# Substitutions in a minibinder against bacterial cytochrome c

This site on a bacterial cytochrome c posed a mixed chemical problem. Small hydrophobic patches lay among acidic side chains and exposed loop backbone, so a binder had to cover nonpolar surface while leaving the polar groups a partner or access to water.

Target sequence: MDRGVIIYEDFCMNCHLVDGEGVENVIPPLALSDFLMKNREESLKVVKFGQSGKIVVNGKTYNGTMTAMGLTGQEIADVMNYITNSFGNSNAIKFTEQEVLKIEK

Starting minibinder, 89 residues: QNSALTLSTLPPKDQELFVKYLQELVPIANELQTRGKTEKEVKELVEKAEKIFDILKEKFGKDKEAAEVIDKMQKVFRFVAKRVLKKFQ

Backbone model:
Amino acid sequence: MDRGVIIYEDFCMNCHLVDGEGVENVIPPLALSDFLMKNREESLKVVKFGQSGKIVVNGKTYNGTMTAMGLTGQEIADVMNYITNSFGNSNAIKFTEQEVLKIEK
Amino acid sequence: QNSALTLSTLPPKDQELFVKYLQELVPIANELQTRGKTEKEVKELVEKAEKIFDILKEKFGKDKEAAEVIDKMQKVFRFVAKRVLKKFQ
Repeated sequence: MDRGVIIYEDFCMNCHLVDGEGVENVIPPLALSDFLMKNREESLKVVKFGQSGKIVVNGKTYNGTMTAMGLTGQEIADVMNYITNSFGNSNAIKFTEQEVLKIEK
Repeated sequence: QNSALTLSTLPPKDQELFVKYLQELVPIANELQTRGKTEKEVKELVEKAEKIFDILKEKFGKDKEAAEVIDKMQKVFRFVAKRVLKKFQ
């Protein structure tokens, strides 16, 4: 939890903001995000490799670029555990470093 | 209660222009978050972002919802920038 918060603040919050609310039409929300909570593997790919092109989050289309931040496998696991259990989200299945390291583009 | 993250009170063409300026902030924010920068490079990124925030405030600051978005983004940007700059002190 504490590791994930620090990683969020340093690498994610500048765009997704304090409460994971994002910015309408520019930055998808993490708060109550159907994409994040229903697409475990794809969400890991977004954080590990970045994302460009169209995605749909809570019925809205976003078409931008999120750059890969160069996080380690453990840092990705930590921040994923934080965001999937914050901002109104709840996730019982913990992310691990091994799971992240196995994700391929 | 007004959402600080919606632009619905702006005319459609102003919403498009606002989004274009926000999209110019995104690469600055991304670069600020990367590791290995010098203090000079960080200060240059901050200067670029603050110019964009000045433009946003000038063009859209009278719209309450737009002003709230600008203010929230600027506060977060400055928080992150201060943490990055603290590493050089």

All structures and binding outcomes were computed predictions, not measurements.

In the starting model, the binder's N-terminal loop met target E24, its first helix reached target F11, N14, V26 and T67, and its third helix covered target M13 and L17. Each candidate was built on, and compared with, the best design so far, called the baseline.

## Q33I

Carrying Q33I, the binder was predicted to bind much like the baseline. This first-helix glutamine had hydrogen-bonded to the backbone of target F11 and C12. Isoleucine instead rested against target F11 and M69, perhaps offsetting the lost bonds with nonpolar contact. It was not kept.

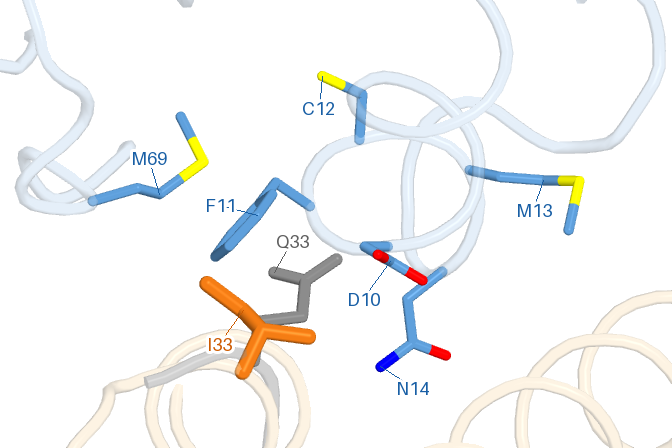
Q33I near target F11, C12 and M69, with the old side chain gray, the new one orange and target residues blue. Dashes in these pictures mark polar contacts in a single prediction; the description keeps to bonds found in a majority of the models.

## F77M

Upon F77M, the complex was expected to form about as readily, and the baseline stood. Both side chains only grazed target N14 from the third helix, so there was probably little to gain or lose.

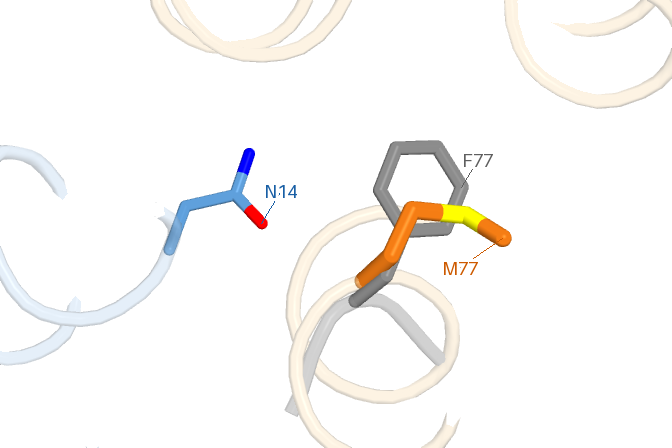
F77M beside target N14.

## R35S

Against the baseline, R35S tied on predicted binding and was set aside. The loop arginine had formed a salt bridge with target E75, whereas serine made no lasting contact. That bridge appeared dispensable here, possibly because water competes well for such charges.

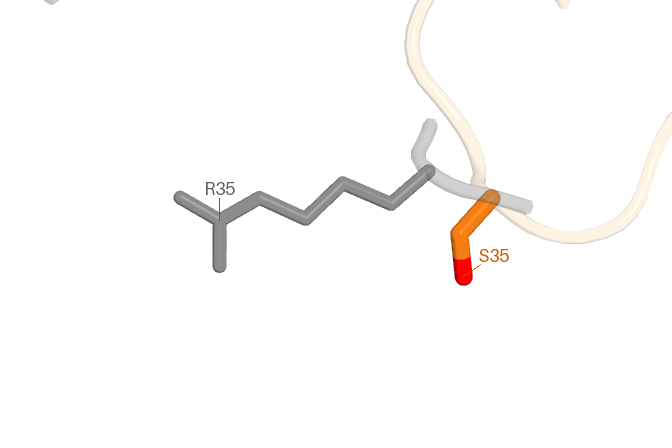
R35S, with the old binder overlaid on the new pose.

## L5Y and F79Y

Together, L5Y and F79Y left predicted binding about where it was. In the binder's N-terminal loop, Y5 leaned on target E24 where leucine had made a backbone hydrogen bond. On the third helix, Y79 still covered target M13 and added a hydrogen bond to target E9. The effects may have cancelled or both been small; neither substitution was retained.

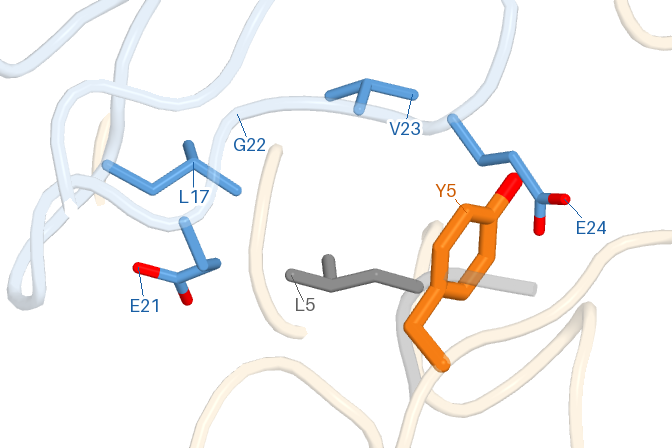
L5Y near target L17, V23 and E24.

## L7Y

With L7Y, the candidate was predicted to be a far stronger binder and became the baseline. Leucine had engaged target E24 only through its own backbone. Tyrosine lay against E24 and hydrogen-bonded to that residue's backbone and to target N25, while binder L5 gained a backbone bond to target G22. A ring with a polar tip probably suited this polar loop and steadied the binder's N-terminus along it.

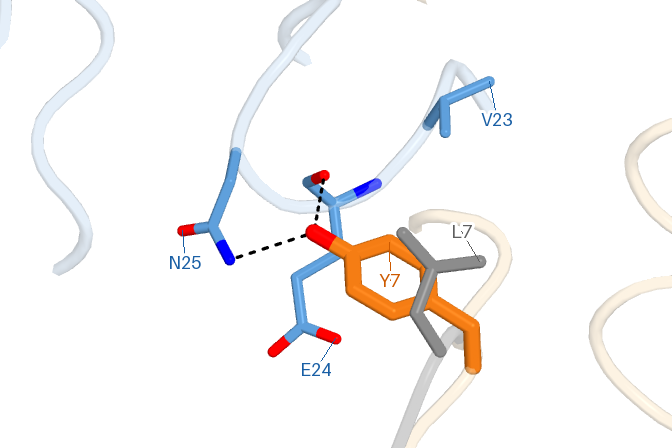
L7Y beside target V23, E24 and N25.

## Y7G and M73Y

Upon Y7G and M73Y, the complex was predicted to form less readily, and both were dropped. Glycine lost the tyrosine's hold on target E24 and N25. On the third helix, Y73 touched target L17 and V23 as methionine had. The contacts pointed to position 7, though the pairing left this unproven.

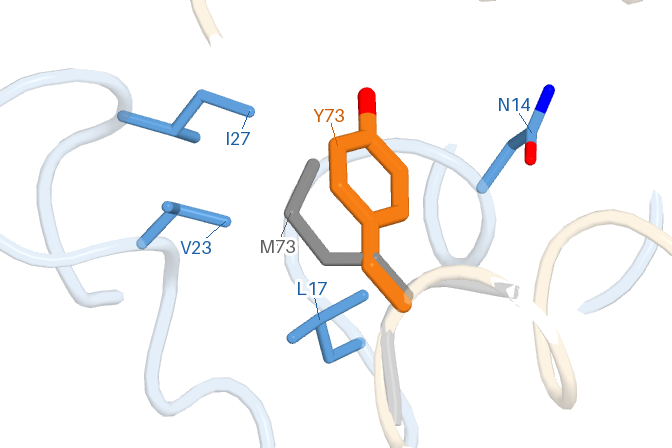
M73Y near target L17 and V23.

## T6S

T6S drew level with the baseline on modelled binding and was not adopted. The loop threonine had rested on target E24, and serine hydrogen-bonded to it instead, apparently an even exchange.

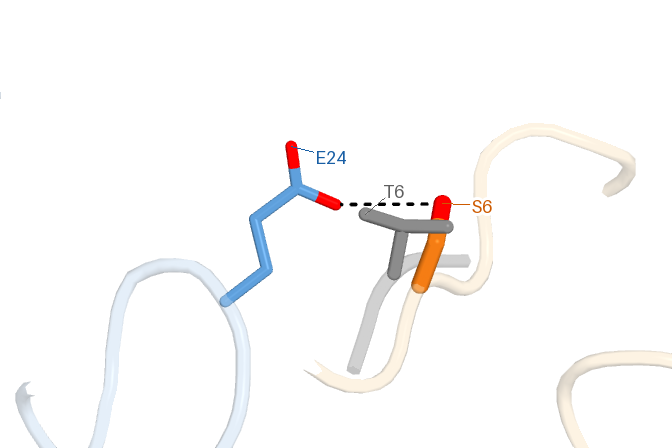
T6S beside target E24.

## L5R

L5R did little to predicted binding, so leucine stayed. It had contacted target L17 and E21 and paired with the backbone of target G22 and E24, whereas arginine merely brushed E24 and N25. New contacts from the binder's first helix to target V26 and I27 may have compensated.

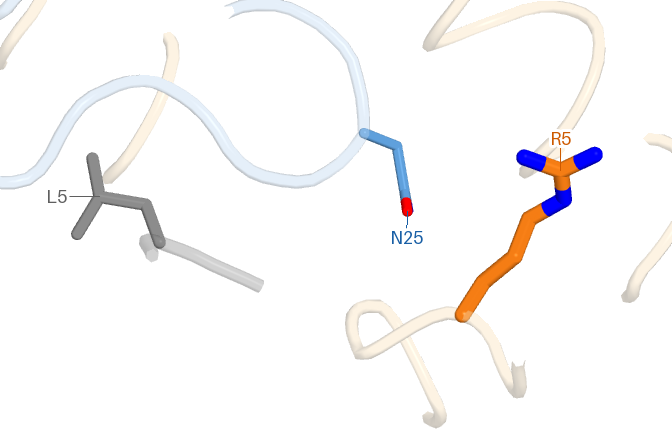
L5R near target N25, with the old binder overlaid on the new pose.

## A4P and Q23R

Carrying A4P and Q23R, the binder was computed to bind more strongly, and both entered the baseline. In the N-terminal loop, proline gave up alanine's backbone bond to target E21 and settled against target V23 and P29, a plausible fit for a rigid nonpolar ring. On the first helix, R23 hydrogen-bonded to the backbone of target N25, a residue glutamine had scarcely reached. Neither substitution could be credited alone.

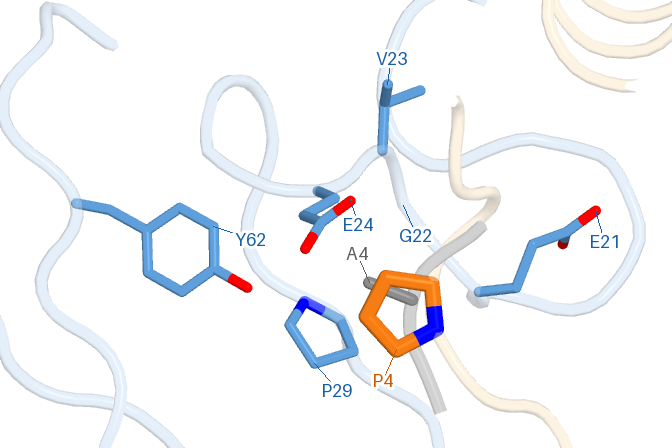
A4P near target E21, V23 and P29.

## L5Y and R23K

After L5Y and R23K, the modelled complex formed less readily, and the baseline held. Y5 lost leucine's backbone pairing with target G22 and E24, and binder P4 left target V23 and P29. K23 lay on target V26 without arginine's bond to N25. Either the loosened loop or the missing bond could have been responsible.

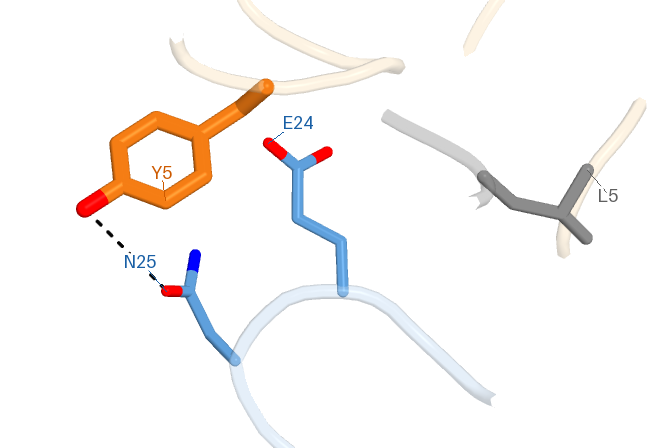
L5Y near target E24 and N25, with the old binder overlaid on the new pose.

## R35K and F79L

Against the baseline, R35K with F79L lost on predicted binding and was discarded. Binder R35 had touched target F11, bonded to the backbone of G70 and paired with E75. Lysine kept the charge but only skimmed G70, and the smaller L79 hardly reached target M13, which phenylalanine had covered. This candidate could not separate the two losses.

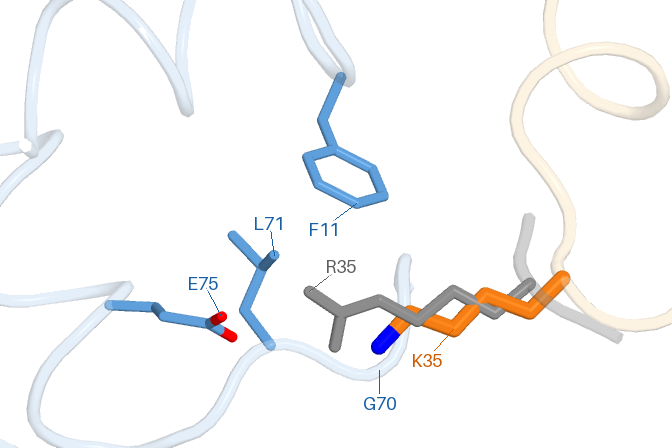
R35K near target F11, G70 and E75.

## P4V and Y7K

The predicted effect of P4V and Y7K was to weaken binding greatly, and neither was kept. V4 lost proline's contacts with target V23 and P29, and K7 lost tyrosine's with target E24 and N25, despite a charge complementary to E24. Binder L5 also lost contacts, suggesting that the loop had loosened as a unit.

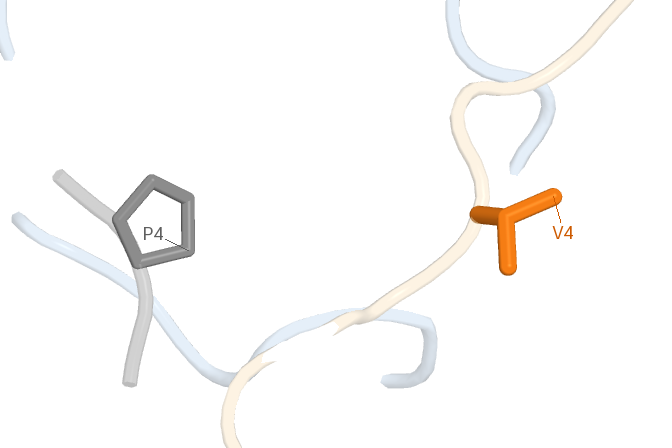
P4V, with the old binder overlaid on the new pose.

## N30T

Bearing N30T, the candidate was predicted to bind about as well as the baseline, which remained. The first-helix asparagine had bonded to the backbone of target T65 and touched T67. Threonine met target M69 instead, and binder A29 gained a backbone bond to target N14, perhaps balancing the loss.

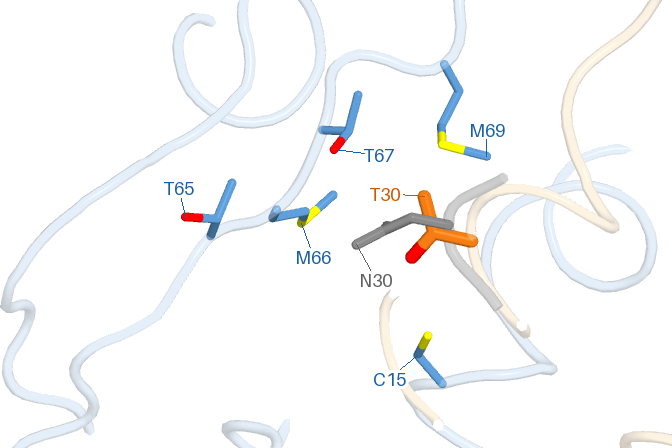
N30T near target T65, T67 and M69.

## N30Q

Upon N30Q, the complex was expected to form more readily, and glutamine was carried forward. It kept the bond to the backbone of target T65, added bonds to target T67, including its backbone, and rested on M69. The extra methylene probably brought the amide within better reach of this loop. Binder A29 and Q33 also gained bonds to target N14 and D10, respectively.

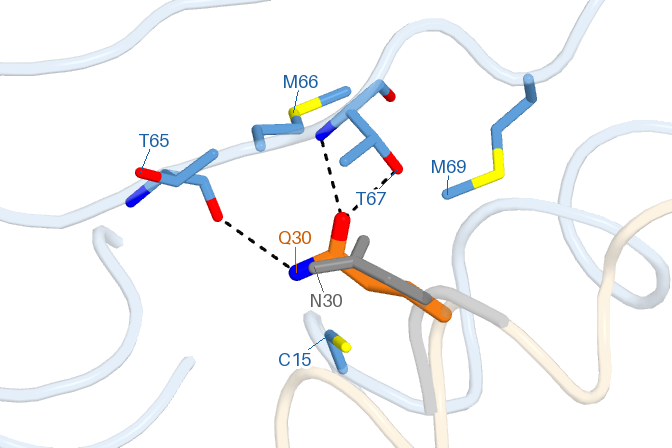
N30Q near target T65, T67 and M69.

## L5I

L5I fell behind the baseline on predicted binding and was not retained. Isoleucine preserved the backbone pairing with target G22 and E24 and the contact with L17, while trading target E21 for V23. The contacts did not explain the decline.

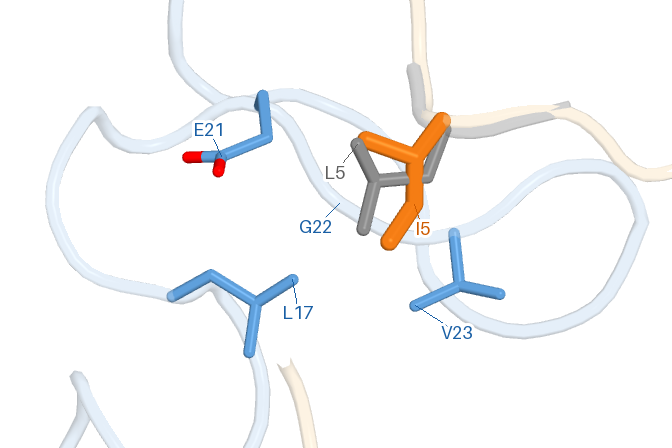
L5I among target L17, E21, G22 and V23.

## Q33V and F79L

Q33V and F79L together strengthened predicted binding and joined the baseline. Valine shed glutamine's contacts with target D10 and N14 and touched only F11, while L79 again made little contact with target M13. Fewer contacts offered no direct explanation, though a small nonpolar group may be cheaper to bury beside F11 than an amide. Since F79L appeared in both a losing and a winning pair, its own effect stayed unresolved.

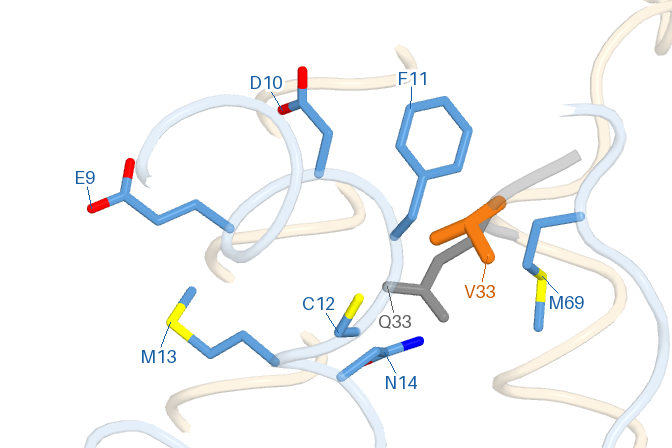
Q33V near target D10, F11 and N14.

## P4Y and Y7N

Carrying P4Y and Y7N, the binder was modelled as weaker than the baseline, and both were dropped. Y4 lay on target E24 rather than V23 and P29, N7 found no stable partner, and binder L5 left target L17 and E21. As in earlier pairs, removing Y7 accompanied a decline.

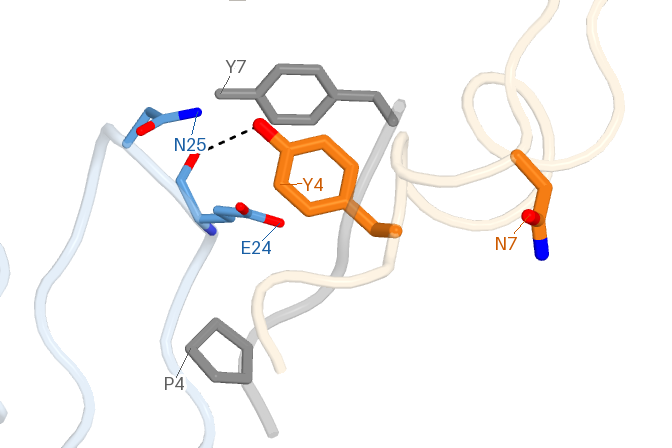
P4Y and Y7N near target E24 and N25, with the old binder overlaid on the new pose.

## The resulting design

The best design carried A4P, L7Y, Q23R, N30Q, Q33V and F79L. It was predicted to bind far better than the start, with a confidently modelled interface.

Final sequence: QNSPLTYSTLPPKDQELFVKYLRELVPIAQELVTRGKTEKEVKELVEKAEKIFDILKEKFGKDKEAAEVIDKMQKVFRLVAKRVLKKFQ

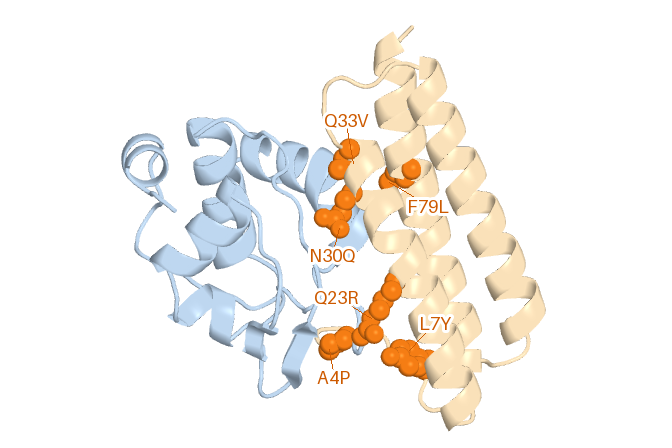
The final complex, with the target pale blue, the binder pale orange and side chains that differ from the start as orange spheres.

## What the predictions favored

The predictions favored a binder N-terminal loop laid along target E21 to N25. Tyrosine at binder position 7, offering both a ring and hydrogen bonding, gave the largest single gain. Leucine was a sound choice at position 5, where arginine tied and isoleucine fared worse. Proline at 4, against target V23 and P29, and arginine at 23, reaching the backbone of target N25, were favored as a pair.

At binder position 30, the long amide of glutamine suited target T65 and T67 better than asparagine or threonine. Valine at 33, beside target F11, was favored together with leucine at 79. Binder V19, L22, V26 and V76 supplied nonpolar contact and R83 paired with target E9 and D10, though none was varied.

The changes to avoid were L5I and the pairs that removed binder P4, Y7 or R23. R35K also warranted caution, although R35S had been tolerated early on. Despite the site's acidity, no candidate that introduced lysine improved, suggesting that shape and well-placed hydrogen bonds mattered more than positive charge alone.